# Tuning a nanobody against a DUF2312 protein

The target was a DUF2312 domain-containing protein from Hyphomicrobiales, possibly one domain of a longer chain. The site was a helical surface with a short connecting loop, mixing hydrophobic and charged side chains.

Target sequence: MDKTTLLTLFTEARRRAEAGDLDIMAQYEIIRELEKQGLPSEKARAILARLIEAQDIDLAEMERLLDVMDQG

Starting nanobody: QVQLQESGGGLVQPGGSLRLSCAASGFTFSIPYMGWFRQAPGKEREFVAASLLSSGSTNYADSVKGRFTISTDNAKNTVYLQMNSLNSGDTAVYYCAAFVVGLGSGGGELLYLYWGQGTQVTVSS

The two are predicted to dock like this:
């Protein structure tokens, strides 16, 4: 795989990771508001868990692509 | 463009009753929670009642338990607040609130919080 393709894939994974960070932060604020008001937060926490899982995948892909580019 | 349309506020005598309604529109997915908050002049907005629309579970502030009843019409995405035995401490602007499922920046599911414009309830002696 050439360096241009690897860099494109890394850039796409980084963009997804940055969007995921924003979504995680927004969902944390919703959880904080729900819990402040004594409302059930389980759906919001399930959403947060899925966002964190997706973020972990993107971060791992970035790390893998950096390793491939460095070996090259 | 989620919108919450409140109605039913007004002037009422102590001991009287009033029914508020709030209809949600412009959402794409679902609304797991709807509820009511209120704000009296010079005070912080406080929780009144909420309903989890999927189960019909309800939660009330202690100050309104036994006097107020939240109910829903899920087919219309509408929440109601029946307010009985009203007293001067209930005078406030009542705000509808909805936690609405939508898409985040990464394309995944999120909850967002939306507020209505408020409807005035005045209990006068």
């Amino acid at each position: 795989m050439d360096k241009t393709t690897l860099l494109t894939l890394f850039t796409e994974a980084r963009r997804r990771a940055e969007a995921g960070d924003l979504d995680i932060m927004a969902q944390y604020e919703i959880i904080r508001e729900l819990e402040k008001q004594g409302l059930p937060s389980e759906k919001a926490r399930a959403i947060l868990a899925r966002l964190i899982e997706a973020q972990d995948i993107d971060l791992a892909e970035m790390e893998r692509l950096l390793d491939v580019m460095d070996q090259g | 463009q989620v919108q919450l349309q409140e109605s039913g506020g007004g002037l009422v005598q102590p001991g009287g009753s009033l029914r508020l309604s709030c209809a949600a529109s412009g959402f794409t997915f679902s609304i797991p929670y709807m509820g009511w908050f209120r704000q009296a002049p010079g005070k912080e907005r406080e929780f009144v009642a909420a309903s989890l629309l999927s189960s019909g579970s309800t939660n009330y502030a202690d100050s309104v338990k036994g006097r107020f009843t939240i109910s829903t019409d899920n087919a219309k995405n509408t929440v109601y607040l029946q307010m009985n035995s009203l007293n001067s401490g209930d005078t406030a602007v009542y705000y509808c609130a909805a936690f609405v499922v939508g898409l985040g920046s990464g394309g995944g599911e999120l909850l967002y919080l939306y507020w209505g414009q408020g409807t005035q309830v005045t209990v006068s002696s």

Numbering runs sequentially along each chain, not by an antibody scheme. Every structure and binding effect described here was predicted by computer, not measured. A script chose the mutations and applied them to the best design so far, the current lead, and they were carried forward only when the mutant outperformed it.

## 1. P32→S

With P32→S in the nanobody, predicted binding stayed about the same. This CDR1 proline had rested against the target's K43, which serine only grazed, while the binder's L110 gained contact with target Q27. Proline seemed dispensable, but the current lead kept it.

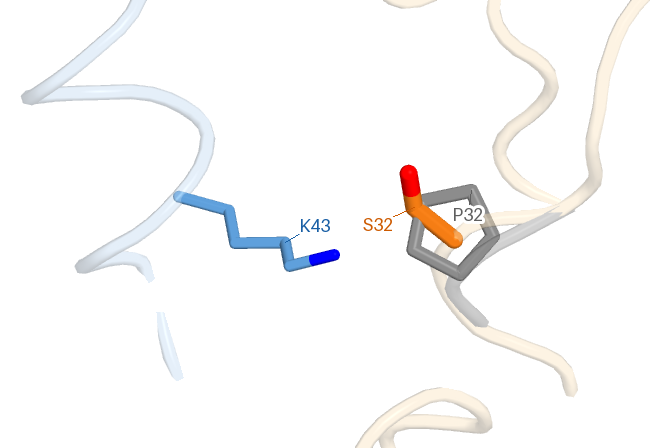
P32→S beside target K43, with the old side chain gray, the new one orange and target residues blue. These views use one predicted model apiece and draw its polar contacts as dashes; a bond that most other predictions lack is treated as absent in the text.

## 2. L110→S

L110→S probably impaired binding, according to the prediction. The CDR3 leucine had lain against target D23 and L51, and with serine the nanobody could not be placed reliably. A small polar side chain may have been too short to cover that surface.

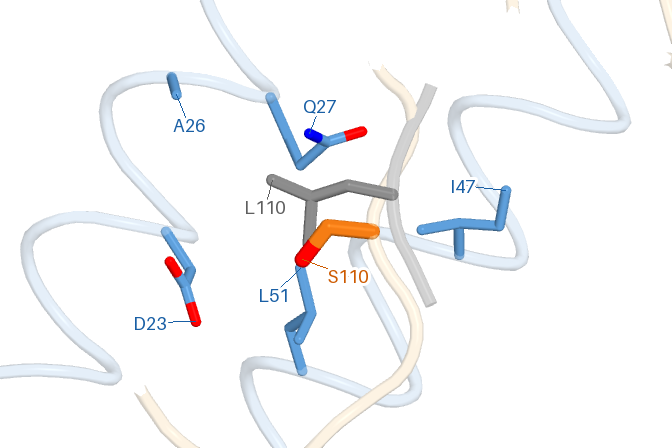
L110→S among target D23, Q27, I47 and L51.

## 3. L110→D/L113→F

The L110→D/L113→F mutant was predicted to be far less able to bind. In CDR3, L110 had met target D23 and L51, while L113 skimmed target I30 and E33. No dependable complex emerged. Aspartate may have been repelled by D23, though its effect could not be separated from the phenylalanine's.

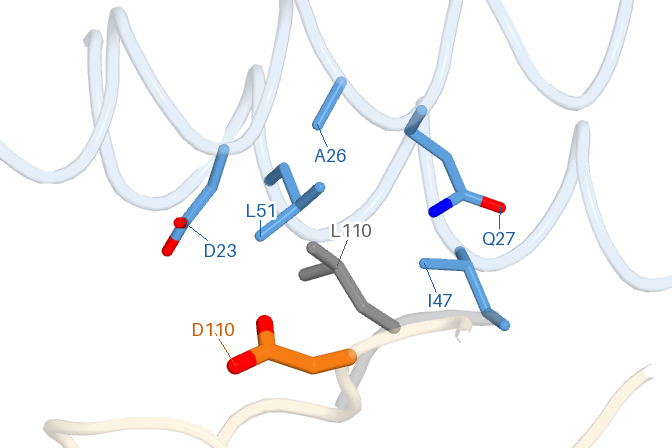
L110→D, overlaid on the earlier design's pose, near target D23, Q27 and L51.

## 4. F99→R/G106→R

With F99→R/G106→R engineered in, the target was expected to find the nanobody a much looser partner. In CDR3, F99 had covered the target's hydrophobic I30 and L34, and G106 had hydrogen-bonded through its backbone to target D23. The mutant's placement was uncertain. Burying a charge or losing glycine's flexibility could each have been costly.

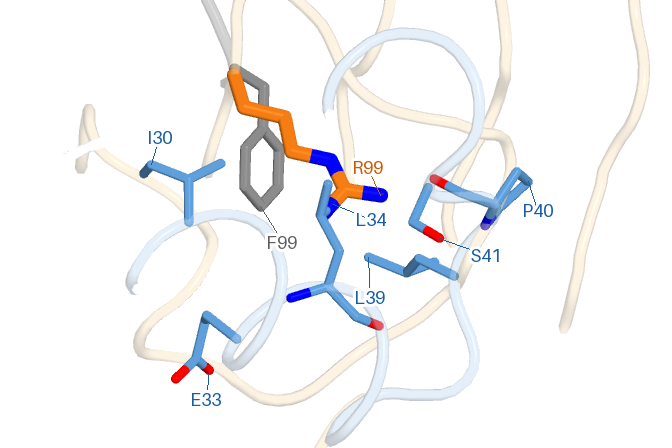
F99→R, overlaid on the earlier design's pose, near target I30, E33 and L34.

## 5. P32→T/V101→E/L110→Y

Making P32→T/V101→E/L110→Y sent predicted binding sharply down. The binder's P32 had touched target K43, V101 had brushed the same lysine, and L110 had met target D23 and L51. Glutamate near lysine might look attractive, but there was no trustworthy structure to show a salt bridge or single out a culprit.

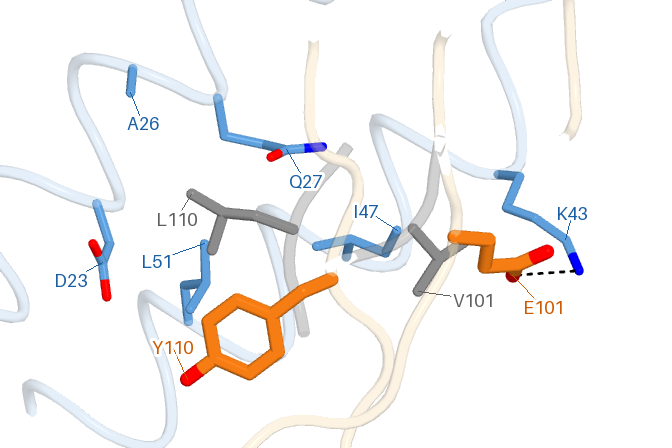
L110→Y and V101→E with target D23, K43, I47 and L51.

## 6. P32→Y

P32→Y probably improved binding, by the computed comparison, and this mutant became the current lead. Tyrosine leaned on target K43 as proline had. Nearby, the binder's Y33 and N59 lost hydrogen bonds to the backbone of target P40 and G38, respectively, and gained packing against target L34 and L39. The larger ring may have shifted the interface toward a better hydrophobic fit.

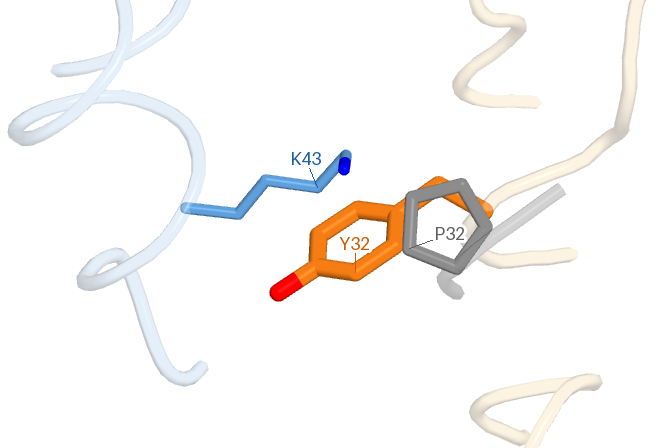
P32→Y next to target K43.

## 7. G104→R/E109→N

The G104→R/E109→N mutant was modelled as much less able to bind. In CDR3, G104 had sat lightly against target D23, and the backbone of E109 had hydrogen-bonded to target R50. No reliable arrangement was found. Arginine could in principle pair with D23, but the loop may have needed glycine's small size or flexibility.

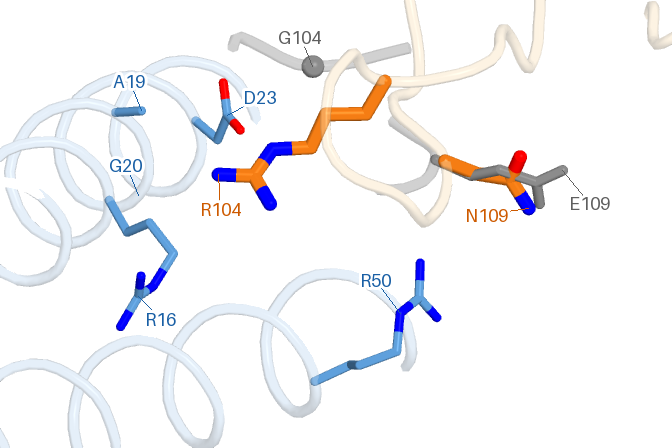
G104→R and E109→N, overlaid on the earlier design's pose, near target R16, D23 and R50.

## 8. N59→Y/L110→R

Once N59→Y/L110→R was built in, the nanobody was predicted to be a tighter partner, and both mutations were kept. In CDR2, Y59 reached target P40 as well as L39. R110 stayed against target D23 but let go of L51. The binder's Y32 and Y33 gained hydrogen bonds to the P40 backbone, Y33 giving up its packing there, and L111 settled against target Q27.

A ring plausibly covered the target's loop better, and a long, positive side chain may have suited acidic D23. Neither mutation was tested alone.

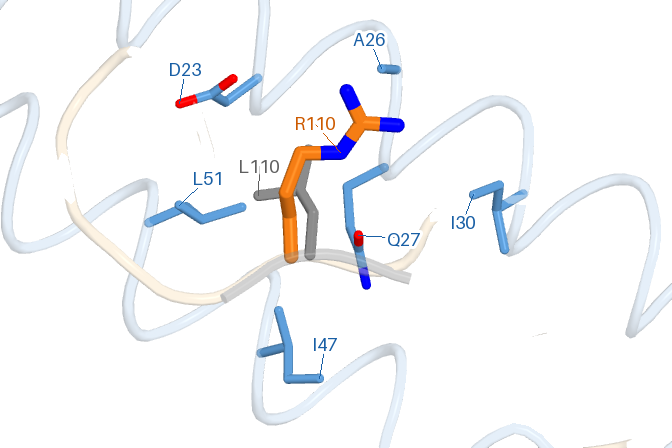
L110→R among target D23, Q27 and L51.

## 9. Y33→D/Y112→F

When Y33→D/Y112→F was made, computed binding fell steeply. Y33 in CDR1 had nestled against target L34 and L39 and hydrogen-bonded to the P40 backbone, whereas Y112 in CDR3 hardly reached target I30. The mutant had no convincing placement. Putting a charge beside two leucines seemed the likelier cause.

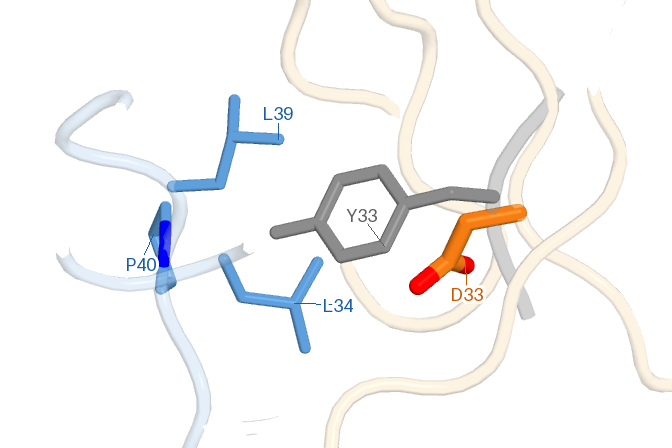
Y33→D, overlaid on the earlier design's pose, with target L34, L39 and P40.

## 10. F99→W/S105→A

F99→W/S105→A probably strengthened binding in the model, and both CDR3 mutations joined the current lead. W99 held on to target L34 but eased away from I30. A105, like serine, touched target A19 and made a backbone hydrogen bond to D23, while the binder's L111 stopped packing against target Q27. These contacts did not explain the gain.

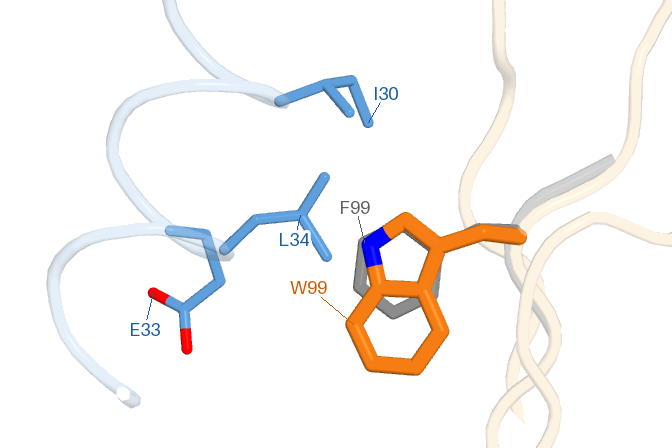
F99→W beside target I30, E33 and L34.

## 11. F29→D/G108→S/L111→V

The F29→D/G108→S/L111→V mutant was predicted to be better able to bind, and became the current lead. Position 29 in CDR1 made no lasting contact before or after, while S108 in CDR3 newly grazed target L51 and A54. V111 kept the backbone hydrogen bond to target Q27 and the contact with I30, trading A44 and I47 for packing against Q27.

The binder's V101 now met target I47, and Y32 reached target L34 and moved its hydrogen bond from the backbone of P40 to that of A44. The binder's A105 left target A19. The smaller valine may have let its neighbors move in, though no mutation could be credited individually.

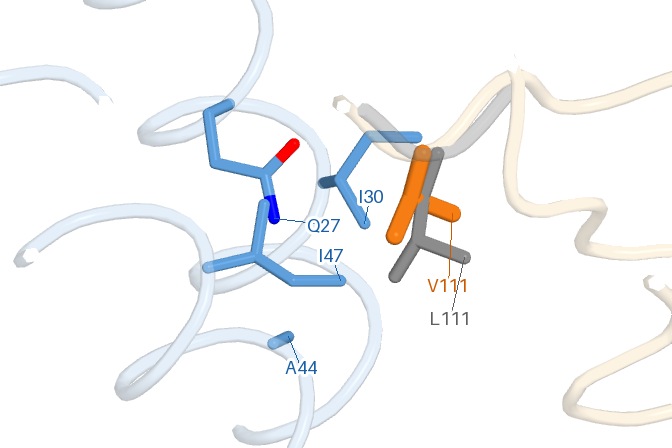
L111→V among target Q27, I30, A44 and I47.

## 12. Y32→N

With Y32→N introduced, the target was expected to find the nanobody a far looser partner. Tyrosine had spanned target L34, K43 and A44 and hydrogen-bonded to the A44 backbone. Asparagine merely brushed K43. Although it can form hydrogen bonds too, it apparently lacked the ring's reach and surface.

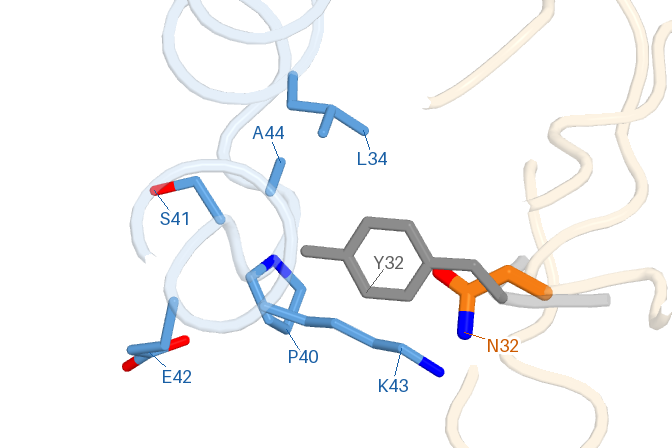
Y32→N near target L34, K43 and A44.

## 13. Y59→E/G104→H/V111→Y

Making Y59→E/G104→H/V111→Y drove predicted binding far down. The binder's Y59 had covered target L39 and P40, G104 had skimmed target D23, and V111 had fitted against target Q27 and I30. The complex could not be modelled with confidence. Charge on a hydrophobic loop and crowding in CDR3 were both plausible causes.

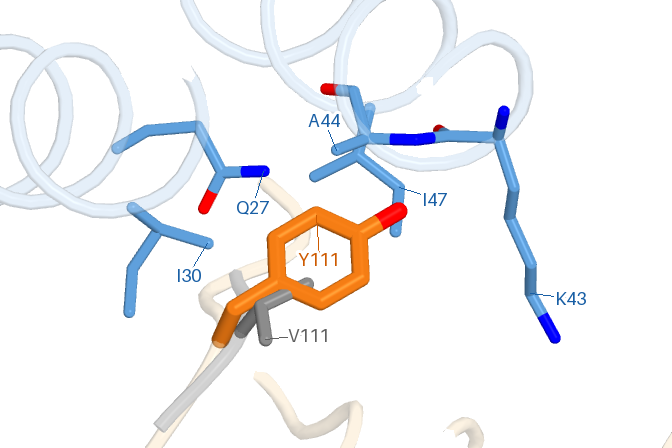
V111→Y, overlaid on the earlier design's pose, among target Q27, I30, A44 and I47.

## 14. Y33→S

Y33→S probably weakened binding severely, the prediction indicated. Serine kept neither the packing against target L34 and L39 nor the hydrogen bond to the P40 backbone. The binder's Y32 also lost its hold on target L34 and A44, suggesting that the adjacent tyrosines supported each other. New contacts from W99 to target L39 and V111 to target A44 did not compensate.

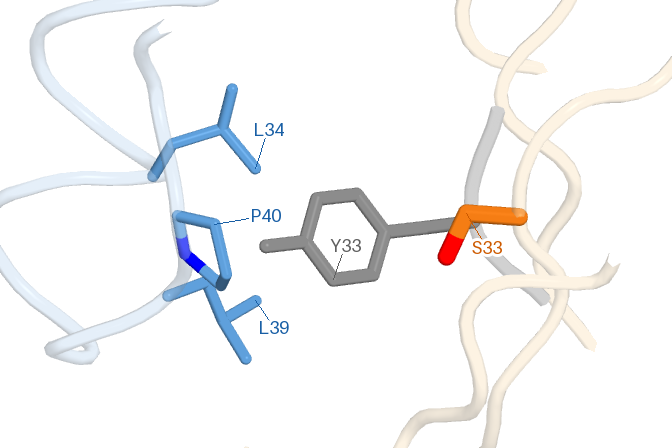
Y33→S with target L34, L39 and P40.

## 15. Y32→K/Y59→K

The Y32→K/Y59→K mutant was computed to be far less able to bind. Y32 had engaged target L34, K43 and A44, and Y59 had lain over target L39 and P40. With the lysines, the nanobody's position was unresolved. Flexible, charged chains were probably poor substitutes for flat rings, and K32 may also have been repelled by target K43.

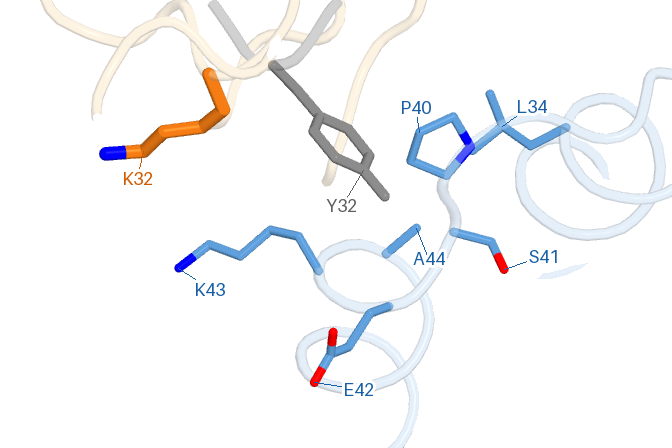
Y32→K near target L34, K43 and A44.

## 16. A105→D/S108→I

With A105→D/S108→I engineered into CDR3, the nanobody became a much looser partner in the prediction. Binder positions 105 and 106 both lost their backbone hydrogen bonds to target D23, perhaps because the aspartates repelled each other. I108 gained packing against target L51, as did V111 against target A44, and the binder's E109 and R110 formed salt bridges with target R50 and D23, respectively. Even these appealing contacts did not rescue the mutant.

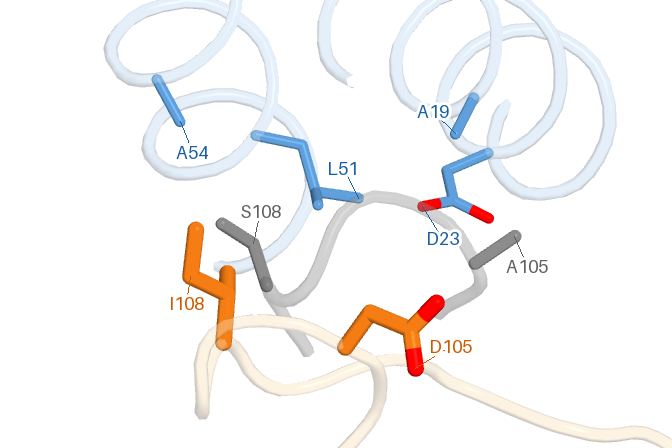
S108→I and A105→D with target A19, D23, L51 and A54.

## 17. V111→A

When V111→A was made, modelled binding dropped sharply. Alanine retained the backbone hydrogen bond to target Q27 and the contact with I30, but no longer packed against Q27. The binder's Y32 also came away from target L34 and A44. Valine's branches may have helped seat CDR1 as well as CDR3.

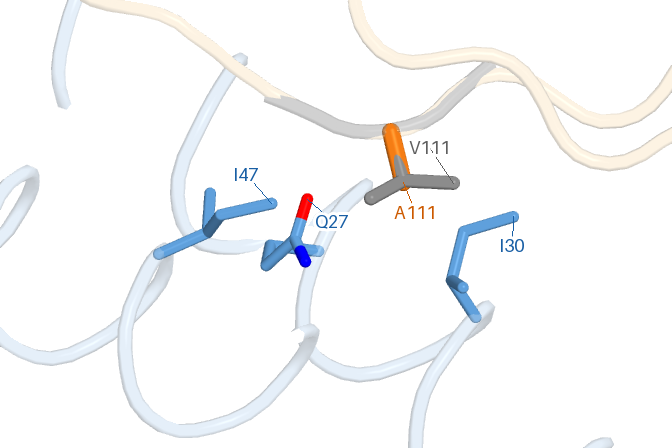
V111→A beside target Q27, I30 and I47.

## 18. V101→G/R110→S

V101→G/R110→S probably impaired binding greatly, going by the prediction. In CDR3, V101 had rested on target I47 and R110 on target D23. Shortening both left no credible complex, presumably through lost contact surface. This echoed the earlier serine at 110, although glycine at 101 may have contributed.

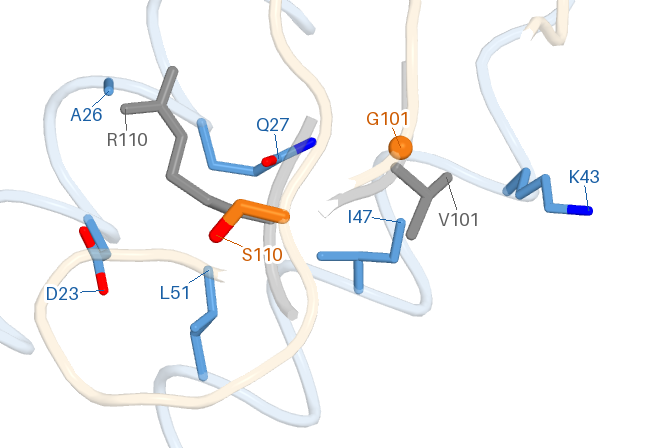
R110→S and V101→G with target D23, K43, I47 and L51.

## What this target wants from a binder

The best design was mutant 11, which had a confidently modelled interface and far better predicted binding than the start. It carried F29→D/P32→Y/N59→Y/F99→W/S105→A/G108→S/L110→R/L111→V.

Final sequence: QVQLQESGGGLVQPGGSLRLSCAASGFTDSIYYMGWFRQAPGKEREFVAASLLSSGSTYYADSVKGRFTISTDNAKNTVYLQMNSLNSGDTAVYYCAAWVVGLGAGGSERVYLYWGQGTQVTVSS

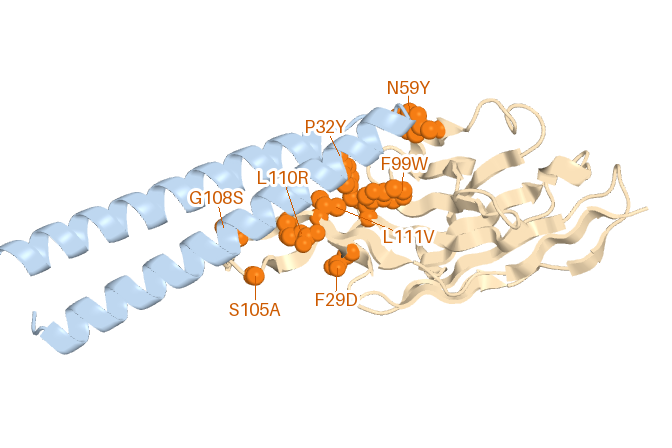
The final complex, with the target pale blue, the binder pale orange and side chains that differ from the start as orange spheres.

The predictions favored aromatic cover for the target's hydrophobic I30, L34, L39 and P40. Single mutations made the clearest case for tyrosines at binder positions 32 and 33, which combined packing with hydrogen bonds to the target's backbone. The binder's Y59 and W99, each introduced alongside another mutation, completed that cover with the unchanged F47 and A50.

Along the helices, the predictions favored medium-sized hydrophobic side chains in CDR3, with V111 against target Q27 and I30 and V101 against target I47. Around target D23, they favored small, uncharged residues at binder positions 104 to 106, where the backbone supplied the hydrogen bonds, and a long side chain such as arginine or leucine at 110. Much of that evidence came from combined mutations.

The changes to avoid, on these predictions, were shrinking the binder's Y32, Y33, V111 or residue 110, putting charges against the hydrophobic patch, and bringing acidic side chains close to target D23.